# Engineering a nanobody against a DUF2958 protein

The target is a DUF2958 domain-containing protein from *Bacteroides uniformis*: MCRLMTTQLAEALEGYPLYSQDGKGKEAVCRAVFALGPVRWFILEGNREDDDVILFGIVVGLMEDEYGYISLNELSDVELDLSAQGIGKLQVRQQ

The starting nanobody, numbered sequentially along its chain: QVQLVESGGGLVQAGGSLRLSCAVSGRTISKYAVGWFRQAPGKEREFVATIIVSYGITLYADSVKGRFTISRDTAKNMVFLQMNSLKIEDTALYYCAVKENAGGFGLRRPEEYDYWGQGTQVTVSS

Computed backbone of the complex, before any changes:
């Protein structure tokens, strides 16, 4: 179980499996938000799949805003290294 | 046409260091992920490290974390892999690859990468 798979996230995804908000456009309900530096992952849906959780959402702040599928395990393990700025390594946090 | 050319491989004793380079042409890498994978004889291609180039967000395989560092130079359109404390099990053909969907899942999955280099051999001896 990765560090981002919390009770809070599990409850937020309840009733929102993959594809459950297809066709809603801007009326889709954001269930969770993850952040790392300027990048935001706005999560709409998710399923448990094997050892992972596959999320669907919008990634903002990576040059272009993109819909996409997101691995929770990968999201929990990416880093932003700000050691040169005296801060250290940052990891994704739920907001 | 997108081309990736790896360089910097070679023969090195265990405990030593190498620096691999990946030169990308045909596309500016700034909005993509660029990753390193490796393949030893008789084994499947294995994820090593990747970088989401725009903000320098990185992901490492557990087996290399703390020993390898991925970095980028966007002005040169290049990505690098600094490999320290090399072990015999690091012996492999190392490939760089570009993933156009940098924010999507599959940063560790070779099948999610769109363009591949020919590879550079790293051989670690005792």
């Amino acid at each position: 179980m990765c560090r981002l798979m919390t009770t809070q996230l599990a409850e937020a995804l309840e009733g929102y499996p993959l594809y459950s908000q297809d066709g809603k456009g801007k009326e889709a309900v954001c269930r969770a938000v993850f952040a790392l530096g300027p990048v935001r992952w706005f999560i709409l849906e998710g399923n448990r799949e094997d050892d992972d959780v596959i999320l669907f959402g919008i990634v903002v702040g990576l040059m272009e805003d993109e819909y996409g599928y997101i691995s929770l395990n990968e999201l929990s393990d990416v880093e932003l290294d700000l050691s040169a700025q005296g801060i250290g390594k940052l990891q994704v946090r739920q907001q | 046409q997108v081309q990736l050319v790896e360089s910097g491989g070679g023969l090195v004793q265990a405990g030593g260091s190498l620096r691999l380079s990946c030169a990308v042409s045909g596309r500016t890498i700034s909005k993509y992920a660029v990753g390193w994978f490796r393949q030893a004889p008789g084994k499947e291609r294995e994820f090593v490290a990747t970088i989401i180039v725009s903000y320098g967000i990185t992901l490492y395989a557990d087996s290399v974390k703390g020993r390898f560092t991925i970095s980028r130079d966007t002005a040169k359109n290049m990505v690098f892999l600094q490999m320290n404390s090399l072990k015999i099990e690091d012996t492999a053909l190392y490939y760089c690859a570009v993933k156009e969907n940098a924010g999507g899942f599959g940063l560790r999955r070779p099948e999610e990468y769109d363009y591949w280099g020919q590879g550079t051999q790293v051989t670690v001896s005792s």

All structures described here, and all gains, losses and neutral effects, are computed rather than measured.

## CDR2 and the CDR3 contacts around target Glu74

Trial 1 makes the CDR2 changes p.Tyr55Phe and p.Leu59Val. Binder Tyr55 rests against target Pro38, Val39, Gly61 and Leu62, and Leu59 against target Glu74, Asp77 and Val78. Predicted binding is diminished, so the starting design remains the parent sequence. Phe55 keeps the same neighbors, while Val59 no longer reaches Glu74. Either the missing hydroxyl or the shorter side chain could be responsible.

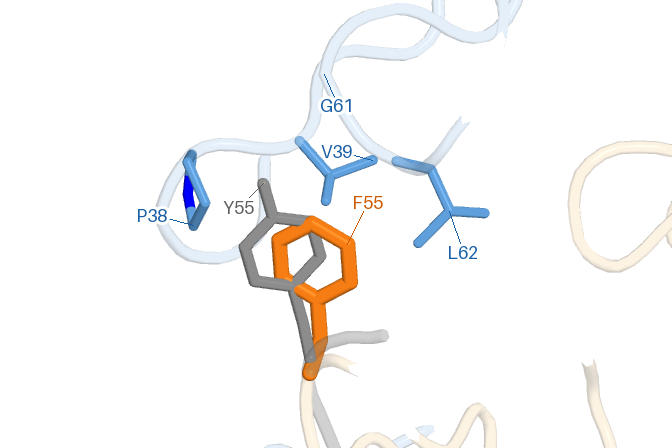
The p.Tyr55Phe change beside target Pro38 and Leu62, with the old side chain gray, the new one orange and target residues blue. The close-ups each come from a single predicted structure, whose polar contacts are dashed; the text follows the consensus of the predictions, so the two can differ.

Trial 2 combines p.Gly56Asn, p.Ile57Asn and p.Ala102Ser. Gly56 grazes target Glu79 and Leu80, Ile57 meets target Leu36 and Val78, and Ala102 in CDR3 has no steady partner. The set is predicted to be strongly affinity-reducing and is discarded. No reliable bound structure emerges, though a polar amide at position 57 plausibly suits its hydrophobic surroundings poorly.

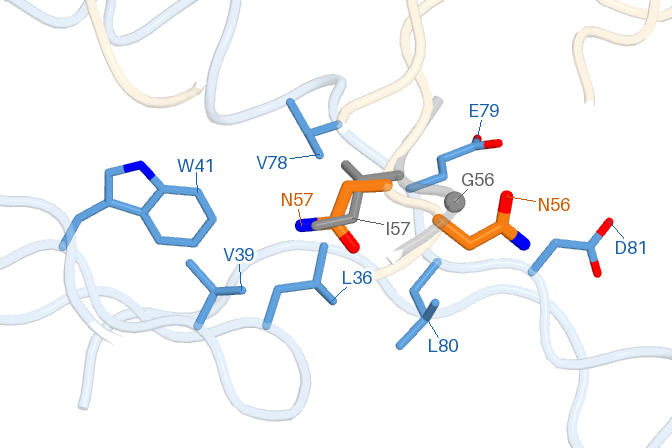
The p.Ile57Asn and p.Gly56Asn changes near target Leu36, Val78 and Glu79.

Trial 3 alters CDR3 with p.Phe105Ile and p.Arg108Asn. Phe105 touches target Ile70 and pairs backbones with target Tyr69, while Arg108 hydrogen-bonds to target Glu74 and forms a salt bridge with Asp77. Relative to the parent sequence, the variant is predicted to bind worse and is dropped. Ile105 retains the backbone bond, but Asn108 only brushes Glu74. Losing the charge pair, the aromatic ring or both may explain this.

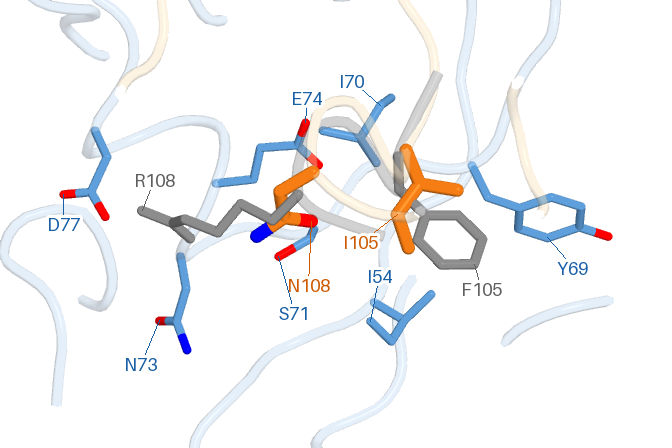
The p.Phe105Ile and p.Arg108Asn changes with target Tyr69, Glu74 and Asp77.

Trial 4 pairs p.Ile52Tyr, at a CDR2 position without steady contacts, with p.Arg108His, at the salt bridge. Computed binding comes out about equal to that of the parent sequence, which stays. Tyr52 reaches target Leu62 and Met63, and His108 hydrogen-bonds to target Glu74 but loses Asp77. Gains may offset losses.

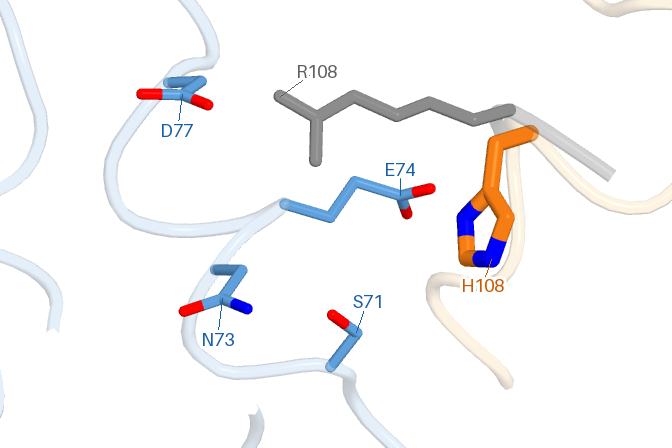
The p.Arg108His change beside target Glu74 and Asp77.

Trial 5 introduces p.Ile57Tyr, beside target Leu36 and Val78, and p.Leu107Arg, where the binder backbone bonds to target Glu74. The pair greatly weakens predicted affinity and is discarded. Without a dependable model of the complex, the cause is unclear: tyrosine may be too bulky, or arginine may disturb CDR3.

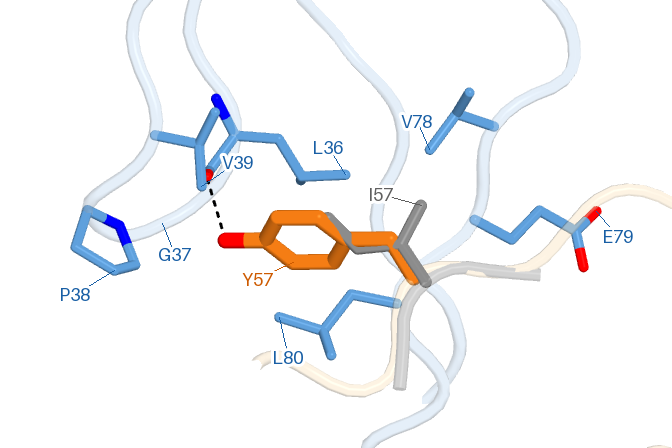
The p.Ile57Tyr change near target Leu36, Val78 and Leu80.

## CDR2 and the target's hydrophobic patches

Trial 6 makes p.Ser54Tyr, p.Ile57Leu and p.Phe105Gly. Ser54 touches target Met63, Ile57 target Leu36 and Val78, and Phe105 target Tyr69 and Ile70. Swapped into the parent sequence, these changes boost predicted binding, and all are carried forward. Tyr54 covers target Leu62 and Met63, while Leu57 adds target Trp41 and Leu80. Gly105 makes little contact, but binder Gly104 takes over the backbone bond to Tyr69. Broader hydrophobic contact is a likely benefit, although no single change can be credited.

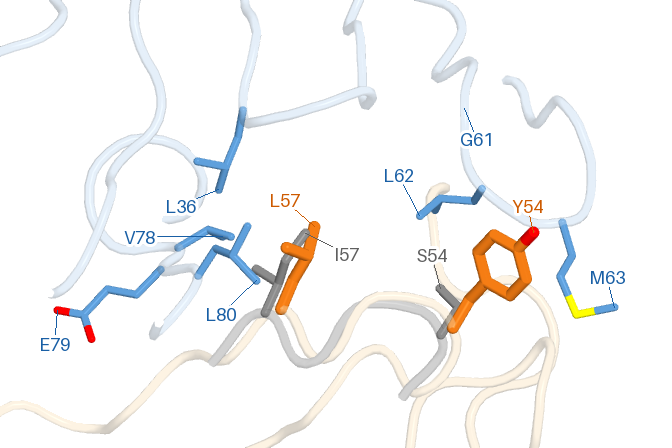
The p.Ile57Leu and p.Ser54Tyr changes with target Leu36, Leu62, Met63 and Leu80.

Trial 7 examines p.Tyr55Leu, replacing a ring that now lies against target Pro38 and Val39. Predicted binding is enhanced, and the change joins the parent sequence. Leu55 keeps only Pro38, so the contacts do not explain the gain. A smaller side chain may simply fit better beside binder Tyr54.

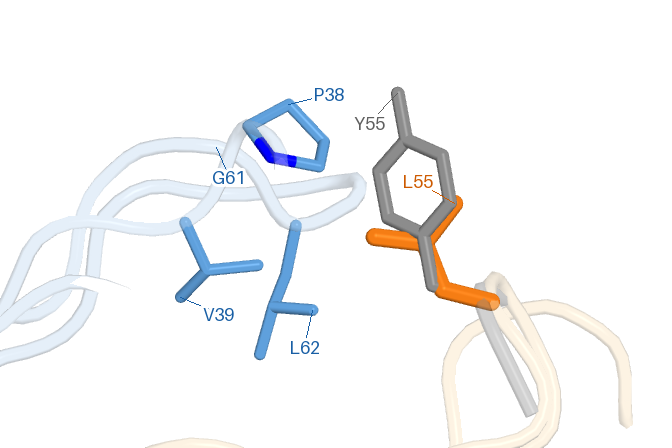
The p.Tyr55Leu change beside target Pro38 and Val39.

## CDR3 along the target's strand and helix

Trial 8 makes p.Gly105Phe and p.Gly106Leu. Gly105 skims target Tyr69, Ile70 and Glu74, and the Gly106 backbone bonds to Glu74. The pair is predicted to be affinity-enhancing, and both changes are kept. Phe105 nestles among target Trp41, Ile70, Glu74, Leu75 and Val78, pairing backbones with Tyr69 and Ser71, while Leu106 lies against those last two residues. The ring is more enclosed than in the starting design, suggesting that its new neighbor helps seat it.

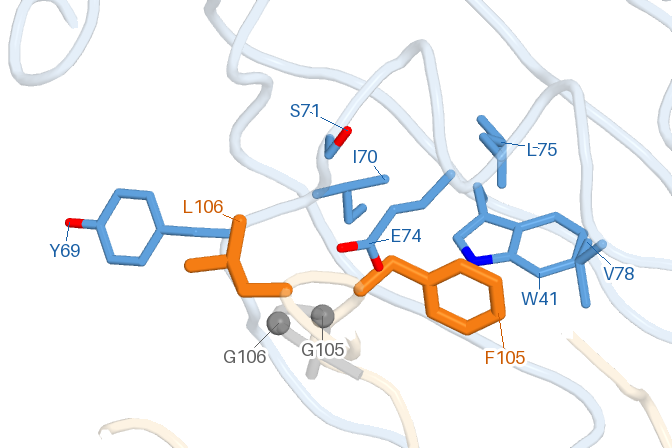
The p.Gly105Phe and p.Gly106Leu changes with target Trp41, Tyr69, Ile70 and Leu75.

Trial 9 combines p.Tyr54Ser, p.Leu106Ile and p.Arg109Pro. Tyr54 covers target Leu62 and Met63, Leu106 meets target Tyr69 and Ser71, and Arg109 grazes target Ile54. The variant is expected to bind about as well as the parent sequence, which is retained. Ser54 hydrogen-bonds to the Leu62 backbone, Ile106 meets target Tyr69 and Ile70, and Pro109 brushes target Glu74. The new contacts may roughly replace the old.

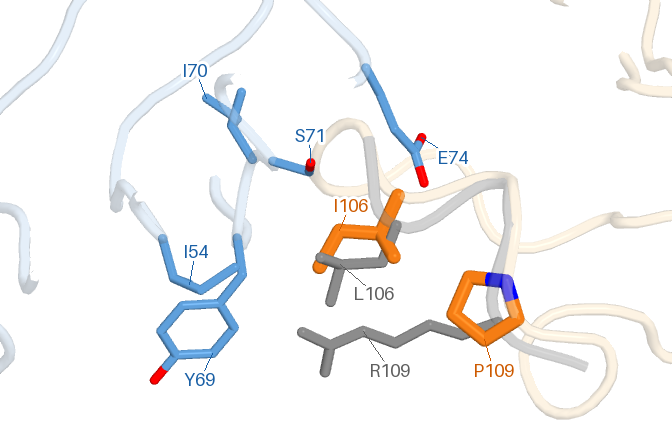
The p.Leu106Ile and p.Arg109Pro changes near target Ile54, Tyr69 and Glu74.

Trial 10 makes p.Glu100Asp, shortening a side chain that scarcely reaches target Glu66. Modelled binding comes out about equal, and the parent sequence stands. Asp100 is similarly peripheral, which probably explains the tolerance.

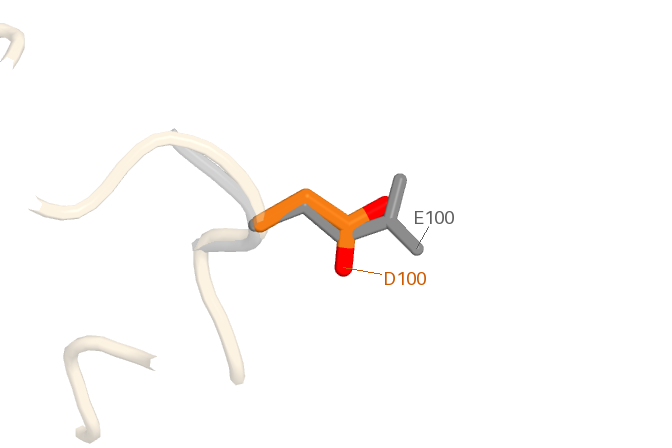
The p.Glu100Asp change, with no target residue close enough to draw.

Trial 11 reverses the same residue's charge, near target Glu66, with p.Glu100Lys. This leaves predicted affinity essentially as is, and the change is not kept. Lys100 only grazes Glu66 and forms no salt bridge, so charge appears to matter little here.

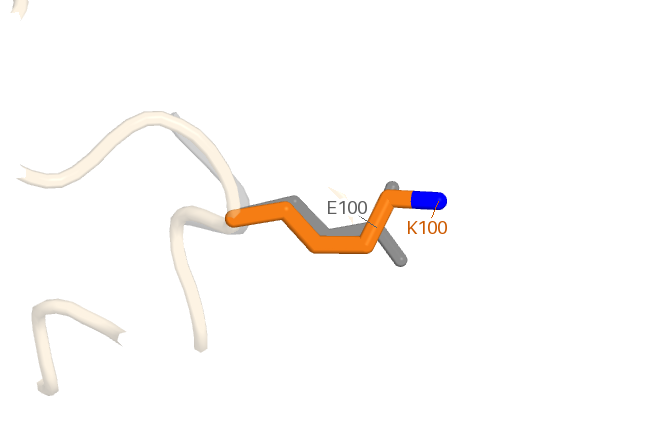
The p.Glu100Lys change, with no target residue within drawing range.

Trial 12 makes p.Asn101Leu and p.Phe105Gly. Asn101 hydrogen-bonds to the backbone of target Tyr67, and Phe105 occupies the pocket by target Trp41. Together, the changes do not appreciably alter predicted binding, and neither is adopted. Leu101 touches target Glu66, Gly105 keeps the backbone bond to target Tyr69, and binder Leu57 and Leu59 regain target Val78. These adjustments may compensate for the ring, which seems dispensable in this setting despite its many neighbors.

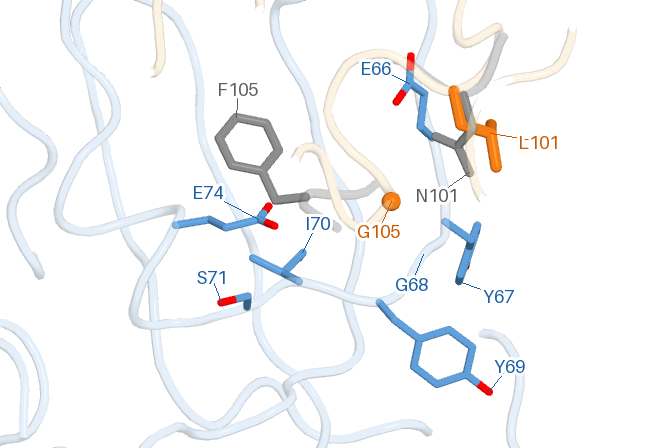
The p.Phe105Gly and p.Asn101Leu changes along target Glu66, Tyr67 and Tyr69.

Trial 13 combines p.Ser30Tyr in CDR1 with p.Gly103Thr and p.Phe105Tyr. Ser30 skims target Met63, the Gly103 backbone bonds to target Glu66, and Phe105 sits in its pocket. Predicted binding is diminished, and the set is dropped. Tyr30 meets Met63, and Thr103 meets target Val59, Leu62 and Glu66. Tyr105 leaves the pocket to lie along the target strand, hydrogen-bonding to the Glu66 backbone. Its hydroxyl may resist burial, or threonine may reshape the loop.

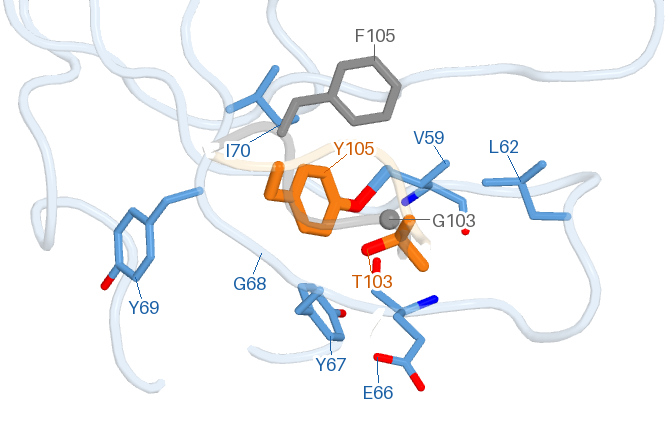
The p.Phe105Tyr and p.Gly103Thr changes with target Val59, Leu62, Glu66 and Tyr69.

Trial 14 makes p.Asn101Arg, at the residue bonded to the backbone of target Tyr67. The change is predicted to be affinity-neutral and is not retained. Arg101 preserves that hydrogen bond, so the two side chains probably serve a similar role.

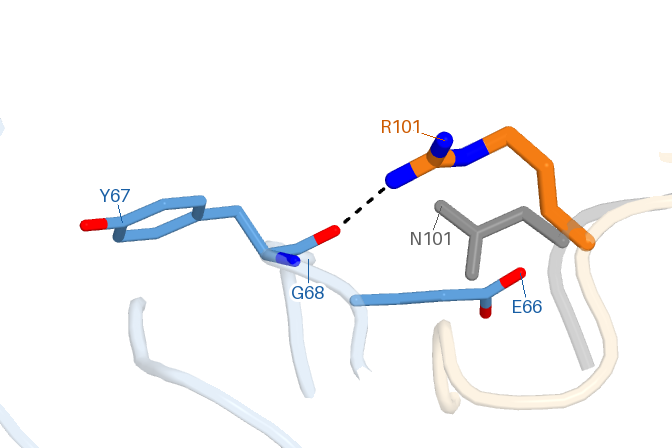
The p.Asn101Arg change beside target Glu66, Tyr67 and Gly68.

Trial 15 makes p.Leu106Asn, replacing the side chain that rests on target Tyr69 and Ser71. Relative to the parent sequence, the variant is predicted to bind worse, so leucine stays. Asn106 loses both contacts and instead bonds through its backbone to target Glu74. Because the two residues are similar in size, this lone change suggests that nonpolar contact is what counts here.

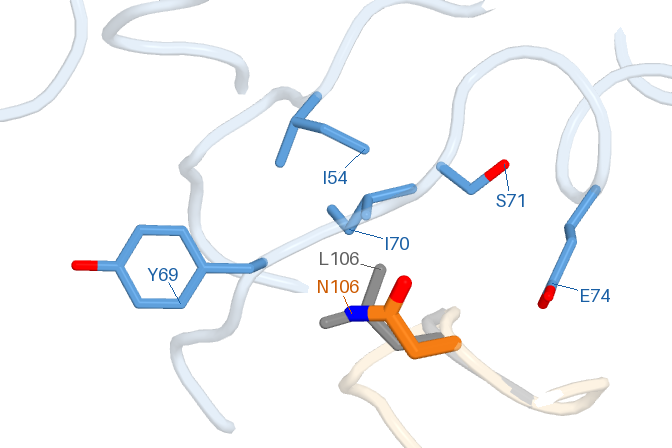
The p.Leu106Asn change near target Tyr69, Ser71 and Glu74.

## CDR1 at the target's Met63 loop

Trial 16 makes p.Lys31Ala. Lys31 touches target Met63 and forms a salt bridge with target Glu64. Computed binding comes out about equal, and the parent sequence stands. Ala31 loses the bridge but still meets Met63, now joined by binder Ser30. The charge pair probably contributes little, as is common where water competes for the charges.

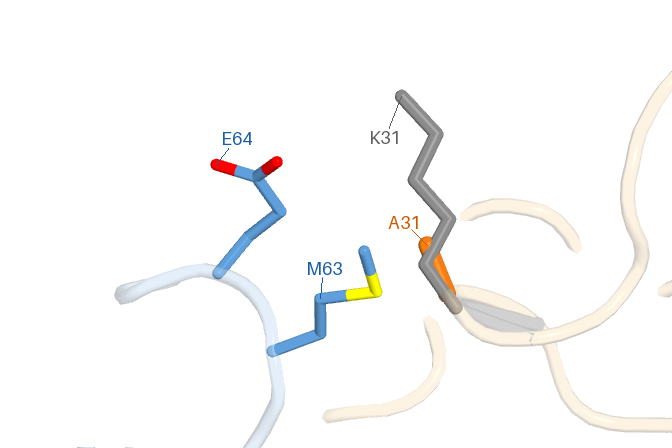
The p.Lys31Ala change beside target Met63 and Glu64.

## The whole interface

The best design, from trial 8, carries p.Ser54Tyr, p.Tyr55Leu, p.Ile57Leu and p.Gly106Leu. Its interface is modelled with confidence, and it is predicted to bind far better than the starting nanobody.

Its sequence is: QVQLVESGGGLVQAGGSLRLSCAVSGRTISKYAVGWFRQAPGKEREFVATIIVYLGLTLYADSVKGRFTISRDTAKNMVFLQMNSLKIEDTALYYCAVKENAGGFLLRRPEEYDYWGQGTQVTVSS

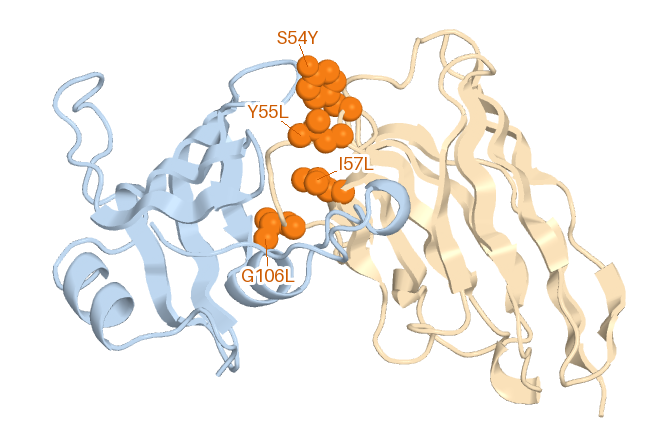
The final complex, with the target pale blue, the binder pale orange and side chains that differ from the start as orange spheres.

The predictions favor hydrophobic side chains on two binder loops. In CDR2, Leu55 meets target Pro38 and is preferred over tyrosine. Leu57 meets target Leu36 and Leu80, and Tyr54 covers target Leu62 and Met63, although their separate contributions are unresolved. In CDR3, position 106 favors an aliphatic side chain against target Tyr69, and Phe105 fills the adjoining pocket, though glycine is tolerated there in some combinations.

Backbone hydrogen bonds align these loops, from Thr58 to target Glu79 and from CDR3 to target Glu66, Tyr69, Ser71 and Glu74. Position 108 appears to suit a side chain that engages target Glu74 or Asp77, whereas positions 31, 100 and 101 accept the replacements tried.

The predictions most directly disfavor asparagine at 106. On the less certain evidence of combined changes, they also argue against asparagine or tyrosine at 57, tyrosine at 105, and shortening Leu59 to valine or Arg108 to asparagine.